# Reshaping an antibody against a cupin domain

A tryptophan on one strand of the target marks this binding site, meeting both an arginine and a phenylalanine of the antibody. The target is an (S)-ureidoglycine aminohydrolase cupin domain-containing protein from unclassified Elusimicrobiota, and the binder is an antibody Fv. All structures and binding outcomes here are predictions from modeled complexes, not measurements.

Target sequence: MRKITVIKPDEAFLRARAVRNWPVWESPVAQFDWQYGEDEACLFLEGKAVVSWPSGSATIAAGDFVVFPKSLSCRWEVLEPVKKHYKSGIFVEAE

Starting binder: VH: QVQLLESGGKLVKPGGSLRLSCAASGFKSKYTDMIWIRQAPGKGLEWISYISSAGDEPIYADSLMGRFTISRDNAKNSLYLQMNSLRTEDTAVYYCARIVYVLRSRSNFGYYIDHWGQGTLVTVSS VL: DIVMTQSPLSLPVTPGEPASISCRSSQSLVDSDGVNLLEWYLQKPGQSPQLLIYLASKRASGVPDRFSGSGSGTDFTLKISRVEAEDAGVYYCMQTLTYPPTFGGGTKVEIK

Computed backbone of the complex, before any changes:
Amino acid sequence: MRKITVIKPDEAFLRARAVRNWPVWESPVAQFDWQYGEDEACLFLEGKAVVSWPSGSATIAAGDFVVFPKSLSCRWEVLEPVKKHYKSGIFVEAE
Amino acid sequence: QVQLLESGGKLVKPGGSLRLSCAASGFKSKYTDMIWIRQAPGKGLEWISYISSAGDEPIYADSLMGRFTISRDNAKNSLYLQMNSLRTEDTAVYYCARIVYVLRSRSNFGYYIDHWGQGTLVTVSS
Amino acid sequence: DIVMTQSPLSLPVTPGEPASISCRSSQSLVDSDGVNLLEWYLQKPGQSPQLLIYLASKRASGVPDRFSGSGSGTDFTLKISRVEAEDAGVYYCMQTLTYPPTFGGGTKVEIK
Repeated sequence: MRKITVIKPDEAFLRARAVRNWPVWESPVAQFDWQYGEDEACLFLEGKAVVSWPSGSATIAAGDFVVFPKSLSCRWEVLEPVKKHYKSGIFVEAE
Repeated sequence: QVQLLESGGKLVKPGGSLRLSCAASGFKSKYTDMIWIRQAPGKGLEWISYISSAGDEPIYADSLMGRFTISRDNAKNSLYLQMNSLRTEDTAVYYCARIVYVLRSRSNFGYYIDHWGQGTLVTVSS
Repeated sequence: DIVMTQSPLSLPVTPGEPASISCRSSQSLVDSDGVNLLEWYLQKPGQSPQLLIYLASKRASGVPDRFSGSGSGTDFTLKISRVEAEDAGVYYCMQTLTYPPTFGGGTKVEIK
């Protein structure tokens, strides 16, 4: 399983991938389990969440770009309401 | 540490008014929808009011007959319940609580009550 | 309003033994996603309630695995596989399918 990648992208990165045209997902403050059936890349526009799995955790906030690998089983804690672009079935290597 | 602390419960005569306060700490209330629940002595739990994180769209149990008003002050991390025209059947411990949403499907959320205050006793008696 | 009916009203239990609590609703609690919107709360003596189970069968964080929720539609069960002294208190079910949310009348679990 590939590891979770969190980066601070610049606008060239986002334009090259048309990230701002991806569908939007929103969440209130929430807690839930999730399993990724496909790789999923996200740009957080607003909010803050902690995603945890048996061997680690990641804190993701507004401005972060994150890739969740296929087969990841995790726990989400949305600490501040999230608004994010997302796209499934896409893998982006961290630079 | 999430904490909710109610205050203001006391003995009041029928027809009187009382304002309850709930001080939140360990989280920013402006991100959280909040509710009041009451429990009459020796009885079960009754949901009575809801207010959104923004402080709008309050909802009340019909049993209140329009006598109570929920409000919040997010700058003070506080929730309030103004109770008017009190009746003996309003005698209860009043809890403030916050709700947390849970994902049911990619786009739909359920909810549960994740933290309750200690409660404050309101007694309405002549 | 959806009426929630719990049984038994009182349940004396010997430590180490199993316990089972029933909750019935006046209408189905299944939502459009096929999910049962039923929760269980425990109010220990002198304390405020705390969440045990949500979505009928999911344990809240920190809740021991001796607690399990099951059921669907109108009939739901909370089971404690091996009751411990700290499990004493009043158990409430609650539906969140419709407004207003409504609680069952409670089941008092007493340790003998």

Binder residues are labeled HC (heavy chain) or LC (light chain) and numbered sequentially along each chain, not by an antibody scheme. Unlabeled residues belong to the target.

At the start, most contacts come from CDR-H3, the third heavy-chain binding loop, which lies along the target from Trp25 to Trp34. Each step is made on the best design so far, called the baseline, and compared with it.

## Step 1: HC Y31L

HC Tyr31, in CDR-H1, rests against Glu80 and Pro81. Its replacement with leucine is predicted to be unfavorable for binding. The variant cannot be placed reliably on the target, so its contacts are unknown. Aromatic rings often stack well on proline, which leucine may fail to imitate. The tyrosine stays.

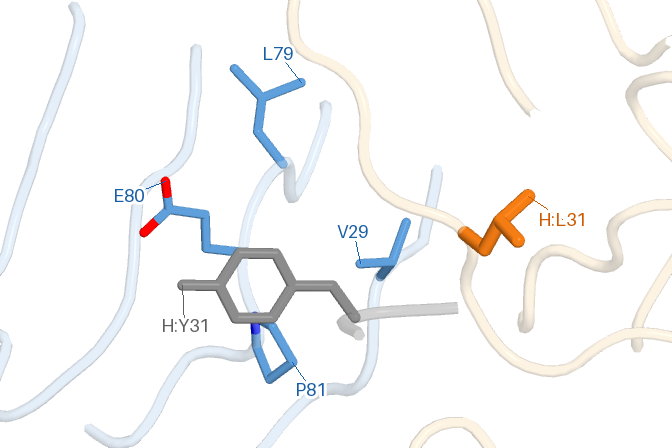
HC Y31L laid onto the baseline pose, with the old side chain gray, the new one orange, and target Val29, Leu79, Glu80 and Pro81 blue. Here and below, any dashes link polar atoms that lie close in one sampled model; only those that persist from model to model count as bonds in the text.

## Step 2: HC Y101L + L103G + F109L

HC Tyr101 touches Pro28 and Ala30 and pairs its backbone with Val29 and Gln31. HC Leu103 meets Phe32 and Trp34, while HC Phe109 covers Trp25, Ser27, Pro28 and Ala30. For the triple variant, predicted binding deteriorates. No dependable pose emerges. Lost nonpolar surface is a likely cause, though no single replacement can be blamed, and all three are dropped.

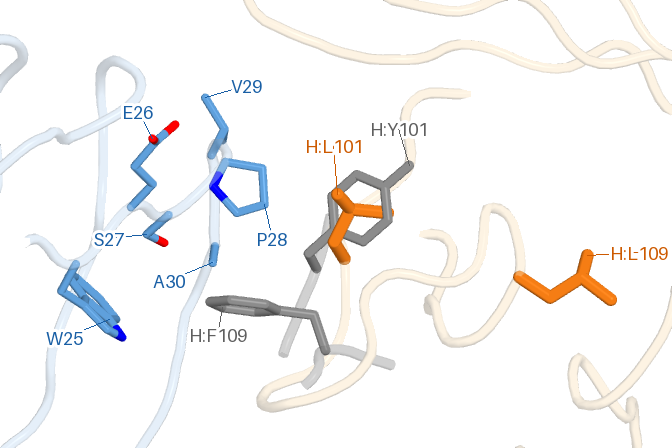
HC Y101L and F109L laid onto the baseline pose beside target Trp25 through Ala30.

## Step 3: HC F109S

Serine replaces HC Phe109, the ring over Trp25, Ser27, Pro28 and Ala30. The binder is now expected to bind the target less readily. Its position is uncertain, but a small polar side chain presumably leaves this largely nonpolar patch uncovered. The baseline stands.

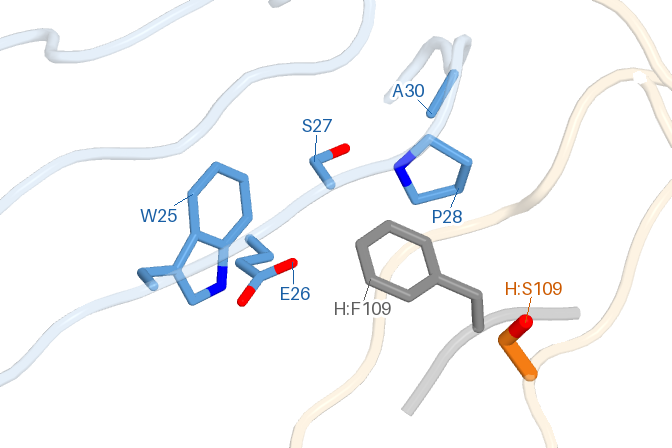
HC F109S superimposed on the baseline pose near target Trp25, Ser27, Pro28 and Ala30.

## Step 4: HC V100L

HC Val100, in CDR-H3, contacts Ala30 and Gln31. With leucine there, the modeled interface is plausibly more stable. Leucine keeps both contacts and reaches Val29, while HC Arg106 gains contact with Trp34. A slightly larger aliphatic side chain may fill this space better. The variant becomes the baseline.

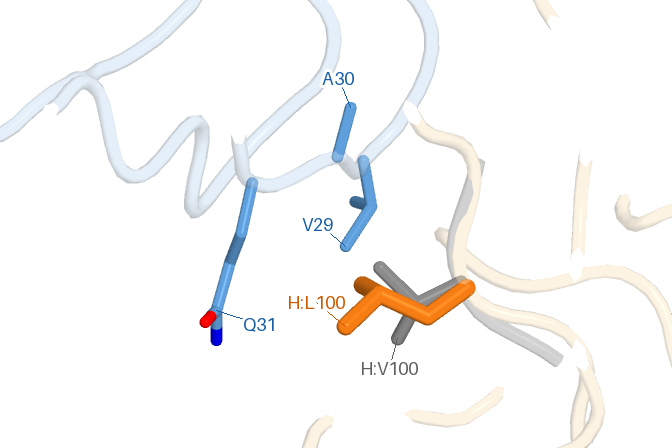
HC V100L with target Val29, Ala30 and Gln31.

## Step 5: HC T32Y + S107H

HC Thr32, in CDR-H1, touches Val29, and HC Ser107, in CDR-H3, has no steady partner. Following both replacements, predicted affinity increases over the baseline. HC Tyr32 still lies against Val29, and HC His107 grazes Trp25 and Tyr86. Either ring could bury more surface, but their contributions cannot be separated here. Both carry forward.

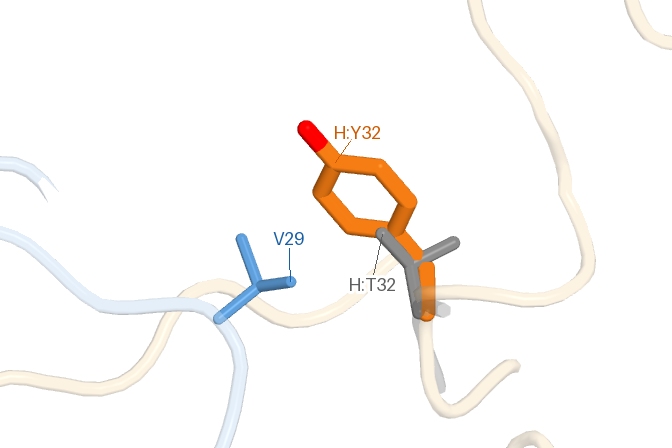
HC T32Y beside target Val29.

## Step 6: HC Y32S + E57K

Serine replaces HC Tyr32 next to Val29, and lysine replaces HC Glu57, a CDR-H2 residue without regular target contact. The pair spares predicted affinity. Neither new residue holds on to the target, suggesting that this Val29 contact is dispensable, unless the charge reversal offsets its loss. Neither is kept.

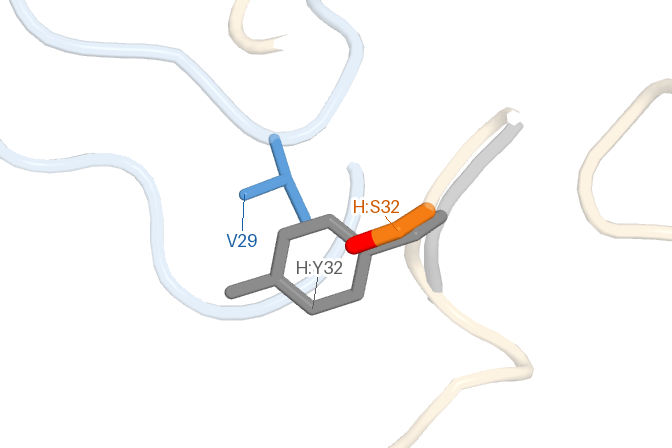
HC Y32S beside target Val29.

## Step 7: HC I113F + LC Y99W

Neither HC Ile113 in CDR-H3 nor LC Tyr99 in CDR-L3 consistently touches the target. Enlarging both is computed to be neutral for binding. HC Leu103 picks up Trp25, but the new rings find no target partner themselves, which may explain the lack of effect. The baseline is unchanged.

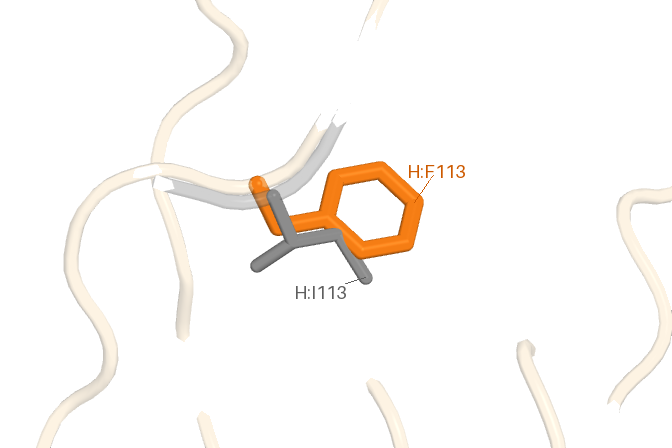
HC I113F, with no target residue near enough to draw.

## Step 8: HC L100I

HC Leu100, against Val29, Ala30 and Gln31, becomes its isomer isoleucine. For this variant, modeled binding persists about unchanged. Isoleucine retains only the Ala30 contact, so size and aliphatic character seem to matter more here than the exact neighbors touched. Leucine stays.

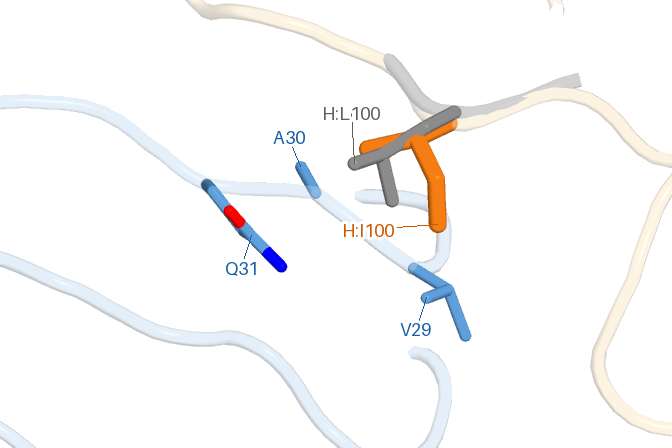
HC L100I with target Val29, Ala30 and Gln31.

## Step 9: HC F109L

Leucine takes the place of HC Phe109 on Trp25, Ser27, Pro28 and Ala30, this time as the only replacement. The binder is predicted to bind far less readily, and no trustworthy pose is found. Since both serine and leucine fall short, hydrophobicity alone appears insufficient: this patch probably needs a broad, flat ring. Phenylalanine is retained.

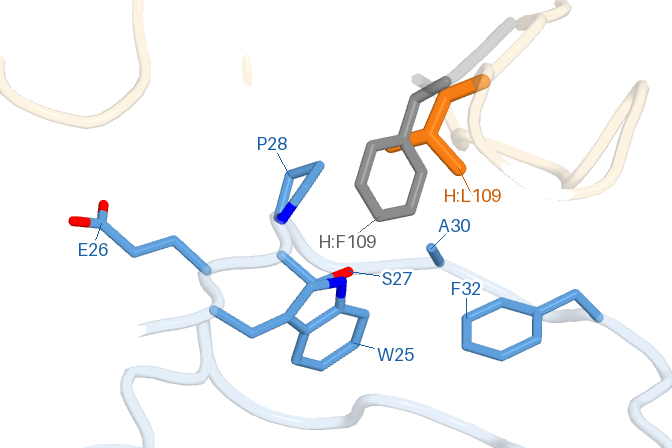
HC F109L near target Trp25, Ser27, Pro28, Ala30 and Phe32.

## Step 10: HC R106Y

HC Arg106, in CDR-H3, forms a salt bridge with Glu40, leans on Trp34 and makes a backbone hydrogen bond to Trp25. With tyrosine there, the computed interface is plausibly less stable. Tyrosine keeps the backbone bond, hydrogen-bonds to Glu40 and lies against Trp25, Trp34 and Tyr86. The added packing apparently cannot make up for the lost charge pair, and arginine stays.

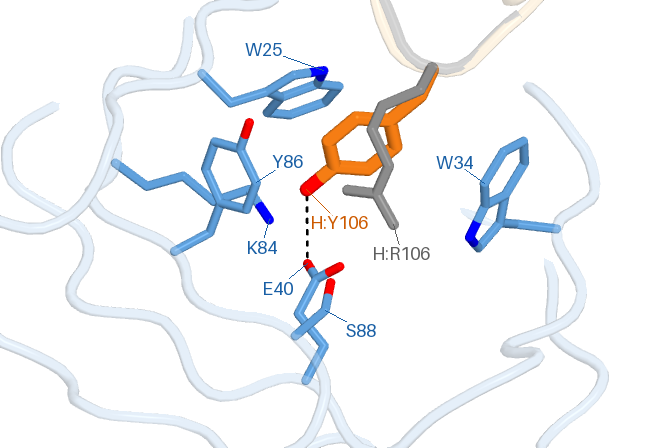
HC R106Y among target Trp25, Trp34, Glu40 and Tyr86.

## Step 11: HC R106W

Tryptophan now replaces HC Arg106, the partner of Trp25, Trp34 and Glu40. Predicted affinity decreases sharply relative to the baseline. The new residue makes no lasting target contact, although HC His107 settles against Trp25. The indole has no charge to offer Glu40 and may be too bulky for the space. It is discarded.

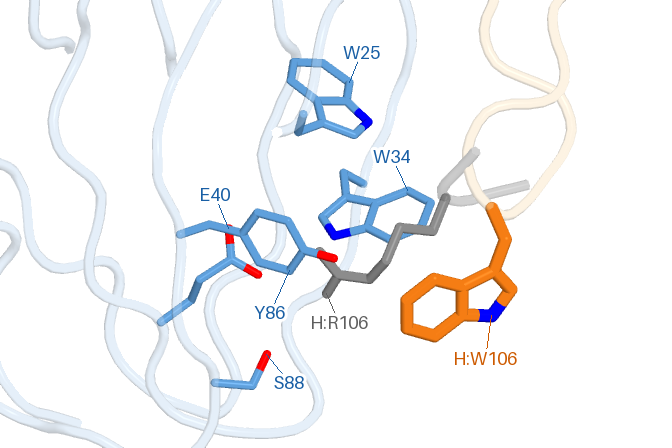
HC R106W with target Trp25, Trp34, Glu40, Tyr86 and Ser88.

## Step 12: HC Y101E + R106L + F109G

This step replaces HC Tyr101 on Pro28 and Ala30, HC Arg106 at Glu40, and HC Phe109 on the Trp25 patch. The combination severely compromises predicted affinity. The binder adopts a different pose: HC Glu101 forms a salt bridge with Arg17 and backbone bonds with Gly89 and Phe91, HC Leu106 meets Ile7 and Phe13, and HC Gly109 has no steady partner. These contacts probably reflect the loss of the original anchors, and the baseline stands.

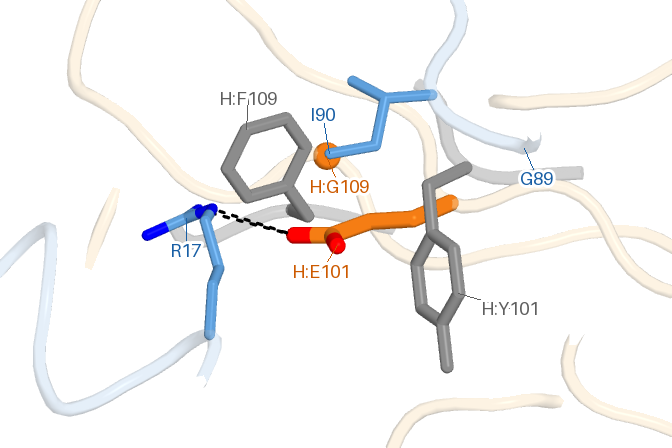
HC Y101E and F109G near target Arg17, Gly89 and Ile90, with the old binder laid onto the new pose.

## Step 13: HC Y101F + L103H + F109M

The residues replaced are HC Tyr101 on Pro28 and Ala30, HC Leu103 on Phe32 and Trp34, and HC Phe109 on the Trp25 patch. The set is predicted to be strongly unfavorable for binding.

The pose shifts. HC Phe101 keeps its packing but loses the backbone bond to Val29, HC His103 only brushes Gln31 and Phe32, and HC Met109 holds just Pro28. HC Leu100 also leaves Ala30, and HC Arg106 leaves Trp25 and Trp34, suggesting that the loop's contacts depend on one another. None of the three is kept.

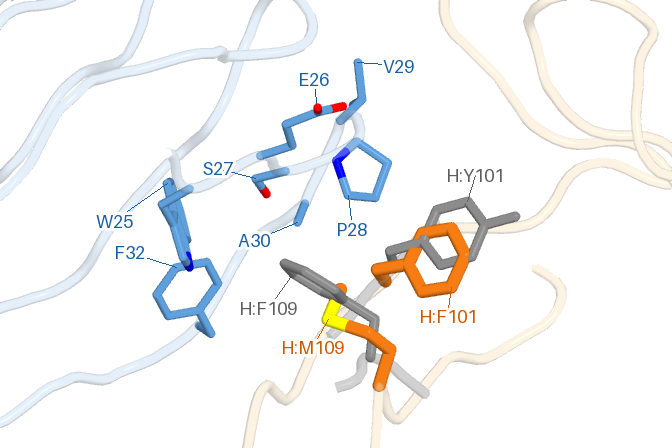
HC Y101F and F109M along target Trp25 through Ala30, with Phe32.

## Step 14: HC L100Y

Tyrosine replaces HC Leu100 against Val29, Ala30 and Gln31. For this variant, expected binding deteriorates greatly. Tyrosine keeps those neighbors and adds a hydrogen bond to Gln31, but adjacent HC Tyr101 loses Ala30 and its backbone bond to Val29. The large ring plausibly pushes its neighbor out of place. Leucine remains.

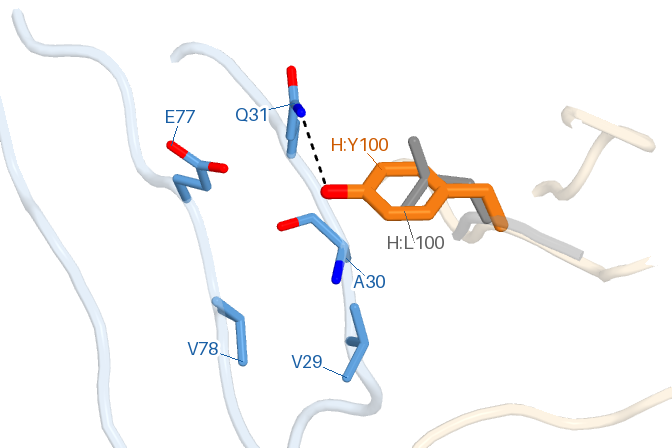
HC L100Y with target Val29, Ala30, Gln31, Glu77 and Val78.

## Step 15: HC S53R

HC Ser53, in CDR-H2, has no stable contact with the target. With arginine there, the binder is predicted to bind more readily. The longer side chain reaches Pro81. No salt bridge appears despite nearby Glu80, so added packing is the likelier explanation. This becomes the baseline.

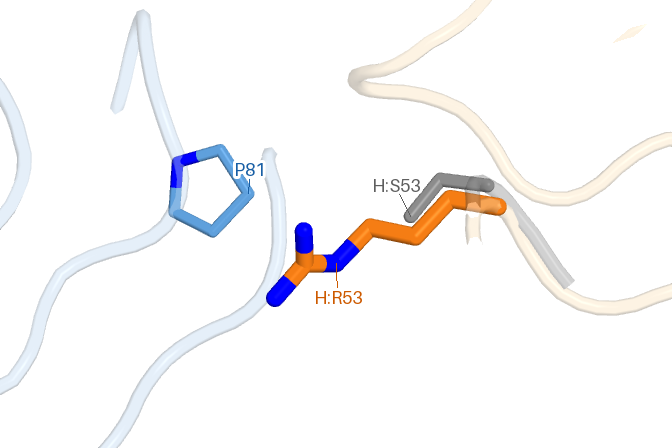
HC S53R beside target Pro81.

## Step 16: HC R106Y

In the present baseline, HC Arg106 touches Tyr86 and hydrogen-bonds to Ser88, besides engaging Trp25, Trp34 and Glu40. After replacement with tyrosine, the modeled interface is again plausibly less stable. Tyrosine makes the same contacts as in step 10, with neither the salt bridge nor the Ser88 bond. This supports a preference for positive charge here, and arginine stays.

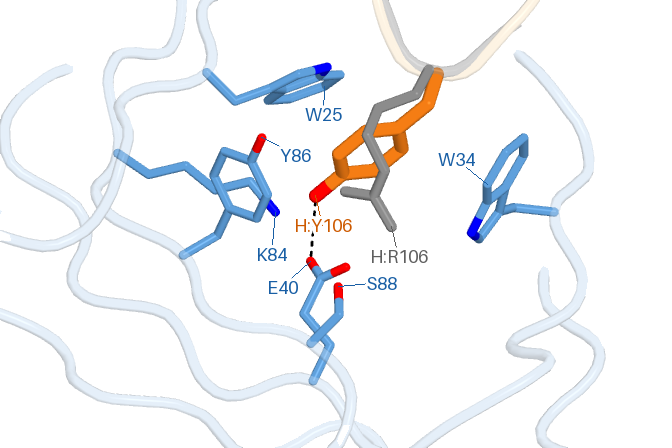
HC R106Y among target Trp25, Trp34, Glu40, Tyr86 and Ser88.

## Step 17: HC K28P + V102T + I113F

HC Lys28, in CDR-H1, and HC Ile113 lack steady target contacts, while HC Val102 skims Ala30, Gln31 and Phe32. Following the three replacements, computed affinity increases over the baseline.

HC Thr102 hydrogen-bonds to the backbone of Gln31, the other two still have no partner, and HC Leu100 loses Val29. Threonine offers a hydroxyl in a valine-like shape, making the new bond an attractive explanation. However, no variant isolates it, and the other replacements may affect loop shape. All three carry forward.

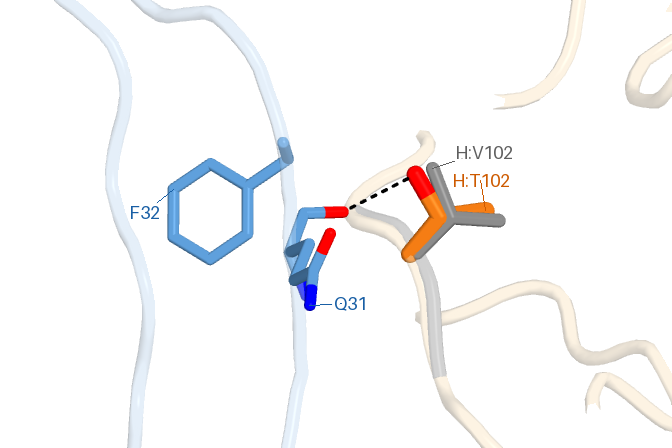
HC V102T with target Gln31 and Phe32.

## Step 18: HC Y32N + Y101K

Asparagine replaces HC Tyr32 on Val29, and lysine replaces HC Tyr101 on Pro28 and Ala30. The pair compromises predicted affinity. HC Asn32 hardly reaches Val29, and HC Lys101 keeps its packing and its backbone bond to Gln31 but loses the one to Val29. HC Tyr31 and HC Leu100 gain contact with Val29, while HC Arg53 leaves Pro81. Weaker backbone pairing may be responsible, though the two replacements are not separated. Both are dropped.

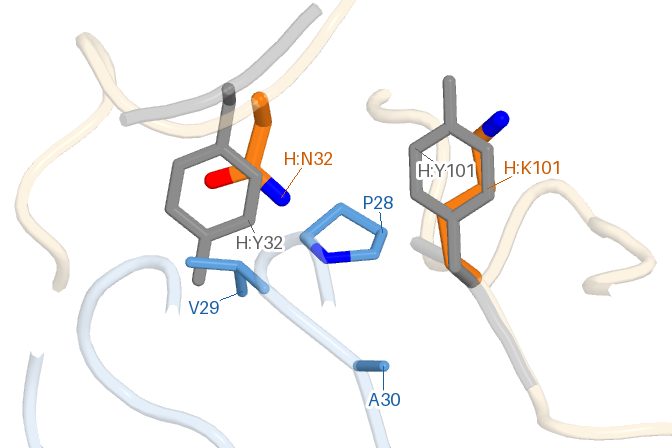
HC Y101K and Y32N with target Pro28, Val29 and Ala30.

## The final design

The best design comes from step 17 and is predicted to bind far better than the start, with a confidently modeled interface. It carries HC K28P + T32Y + S53R + V100L + V102T + S107H + I113F and an unchanged LC. In this complex, HC His107 hydrogen-bonds to Tyr86.

Final binder: VH: QVQLLESGGKLVKPGGSLRLSCAASGFPSKYYDMIWIRQAPGKGLEWISYISRAGDEPIYADSLMGRFTISRDNAKNSLYLQMNSLRTEDTAVYYCARILYTLRSRHNFGYYFDHWGQGTLVTVSS VL: DIVMTQSPLSLPVTPGEPASISCRSSQSLVDSDGVNLLEWYLQKPGQSPQLLIYLASKRASGVPDRFSGSGSGTDFTLKISRVEAEDAGVYYCMQTLTYPPTFGGGTKVEIK

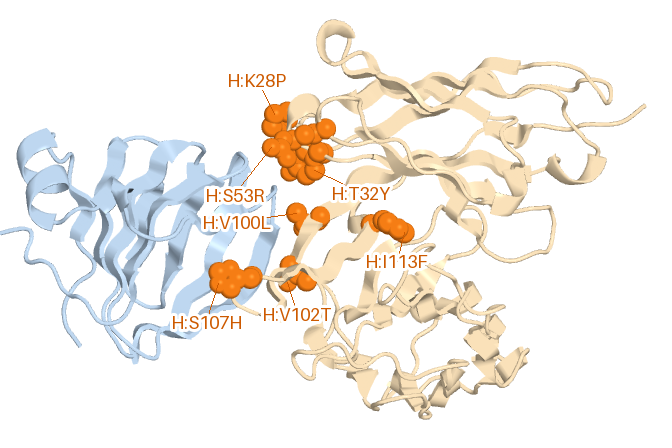
The whole final complex, with the target pale blue, the binder pale orange and side chains that differ from the start as orange spheres.

## What this target wants from a binder

The predictions favor an interface carried by CDR-H3. The clearest preferences are phenylalanine at HC 109, covering Trp25, Ser27 and Pro28, and arginine at HC 106, pairing with Glu40. HC 100 suits a medium aliphatic side chain, leucine or isoleucine, that lets HC Tyr101 keep its backbone bonds to Val29 and Gln31. HC Tyr101 and HC Leu103, the latter on Phe32 and Trp34, also look worth preserving, though they are only replaced in combinations.

Around this core, the predictions favor tyrosine at HC 31 and arginine at HC 53, both against Pro81. Hydrogen-bonding side chains at HC 102 and HC 107 belong to favorable combinations, with their individual value unresolved.

The predictions argue against removing the ring at HC 109, trading the charge at HC 106 for aromatic bulk, crowding HC 100 with tyrosine, or replacing several core residues at once. Extra contacts seem to help only when the existing anchors stay in place.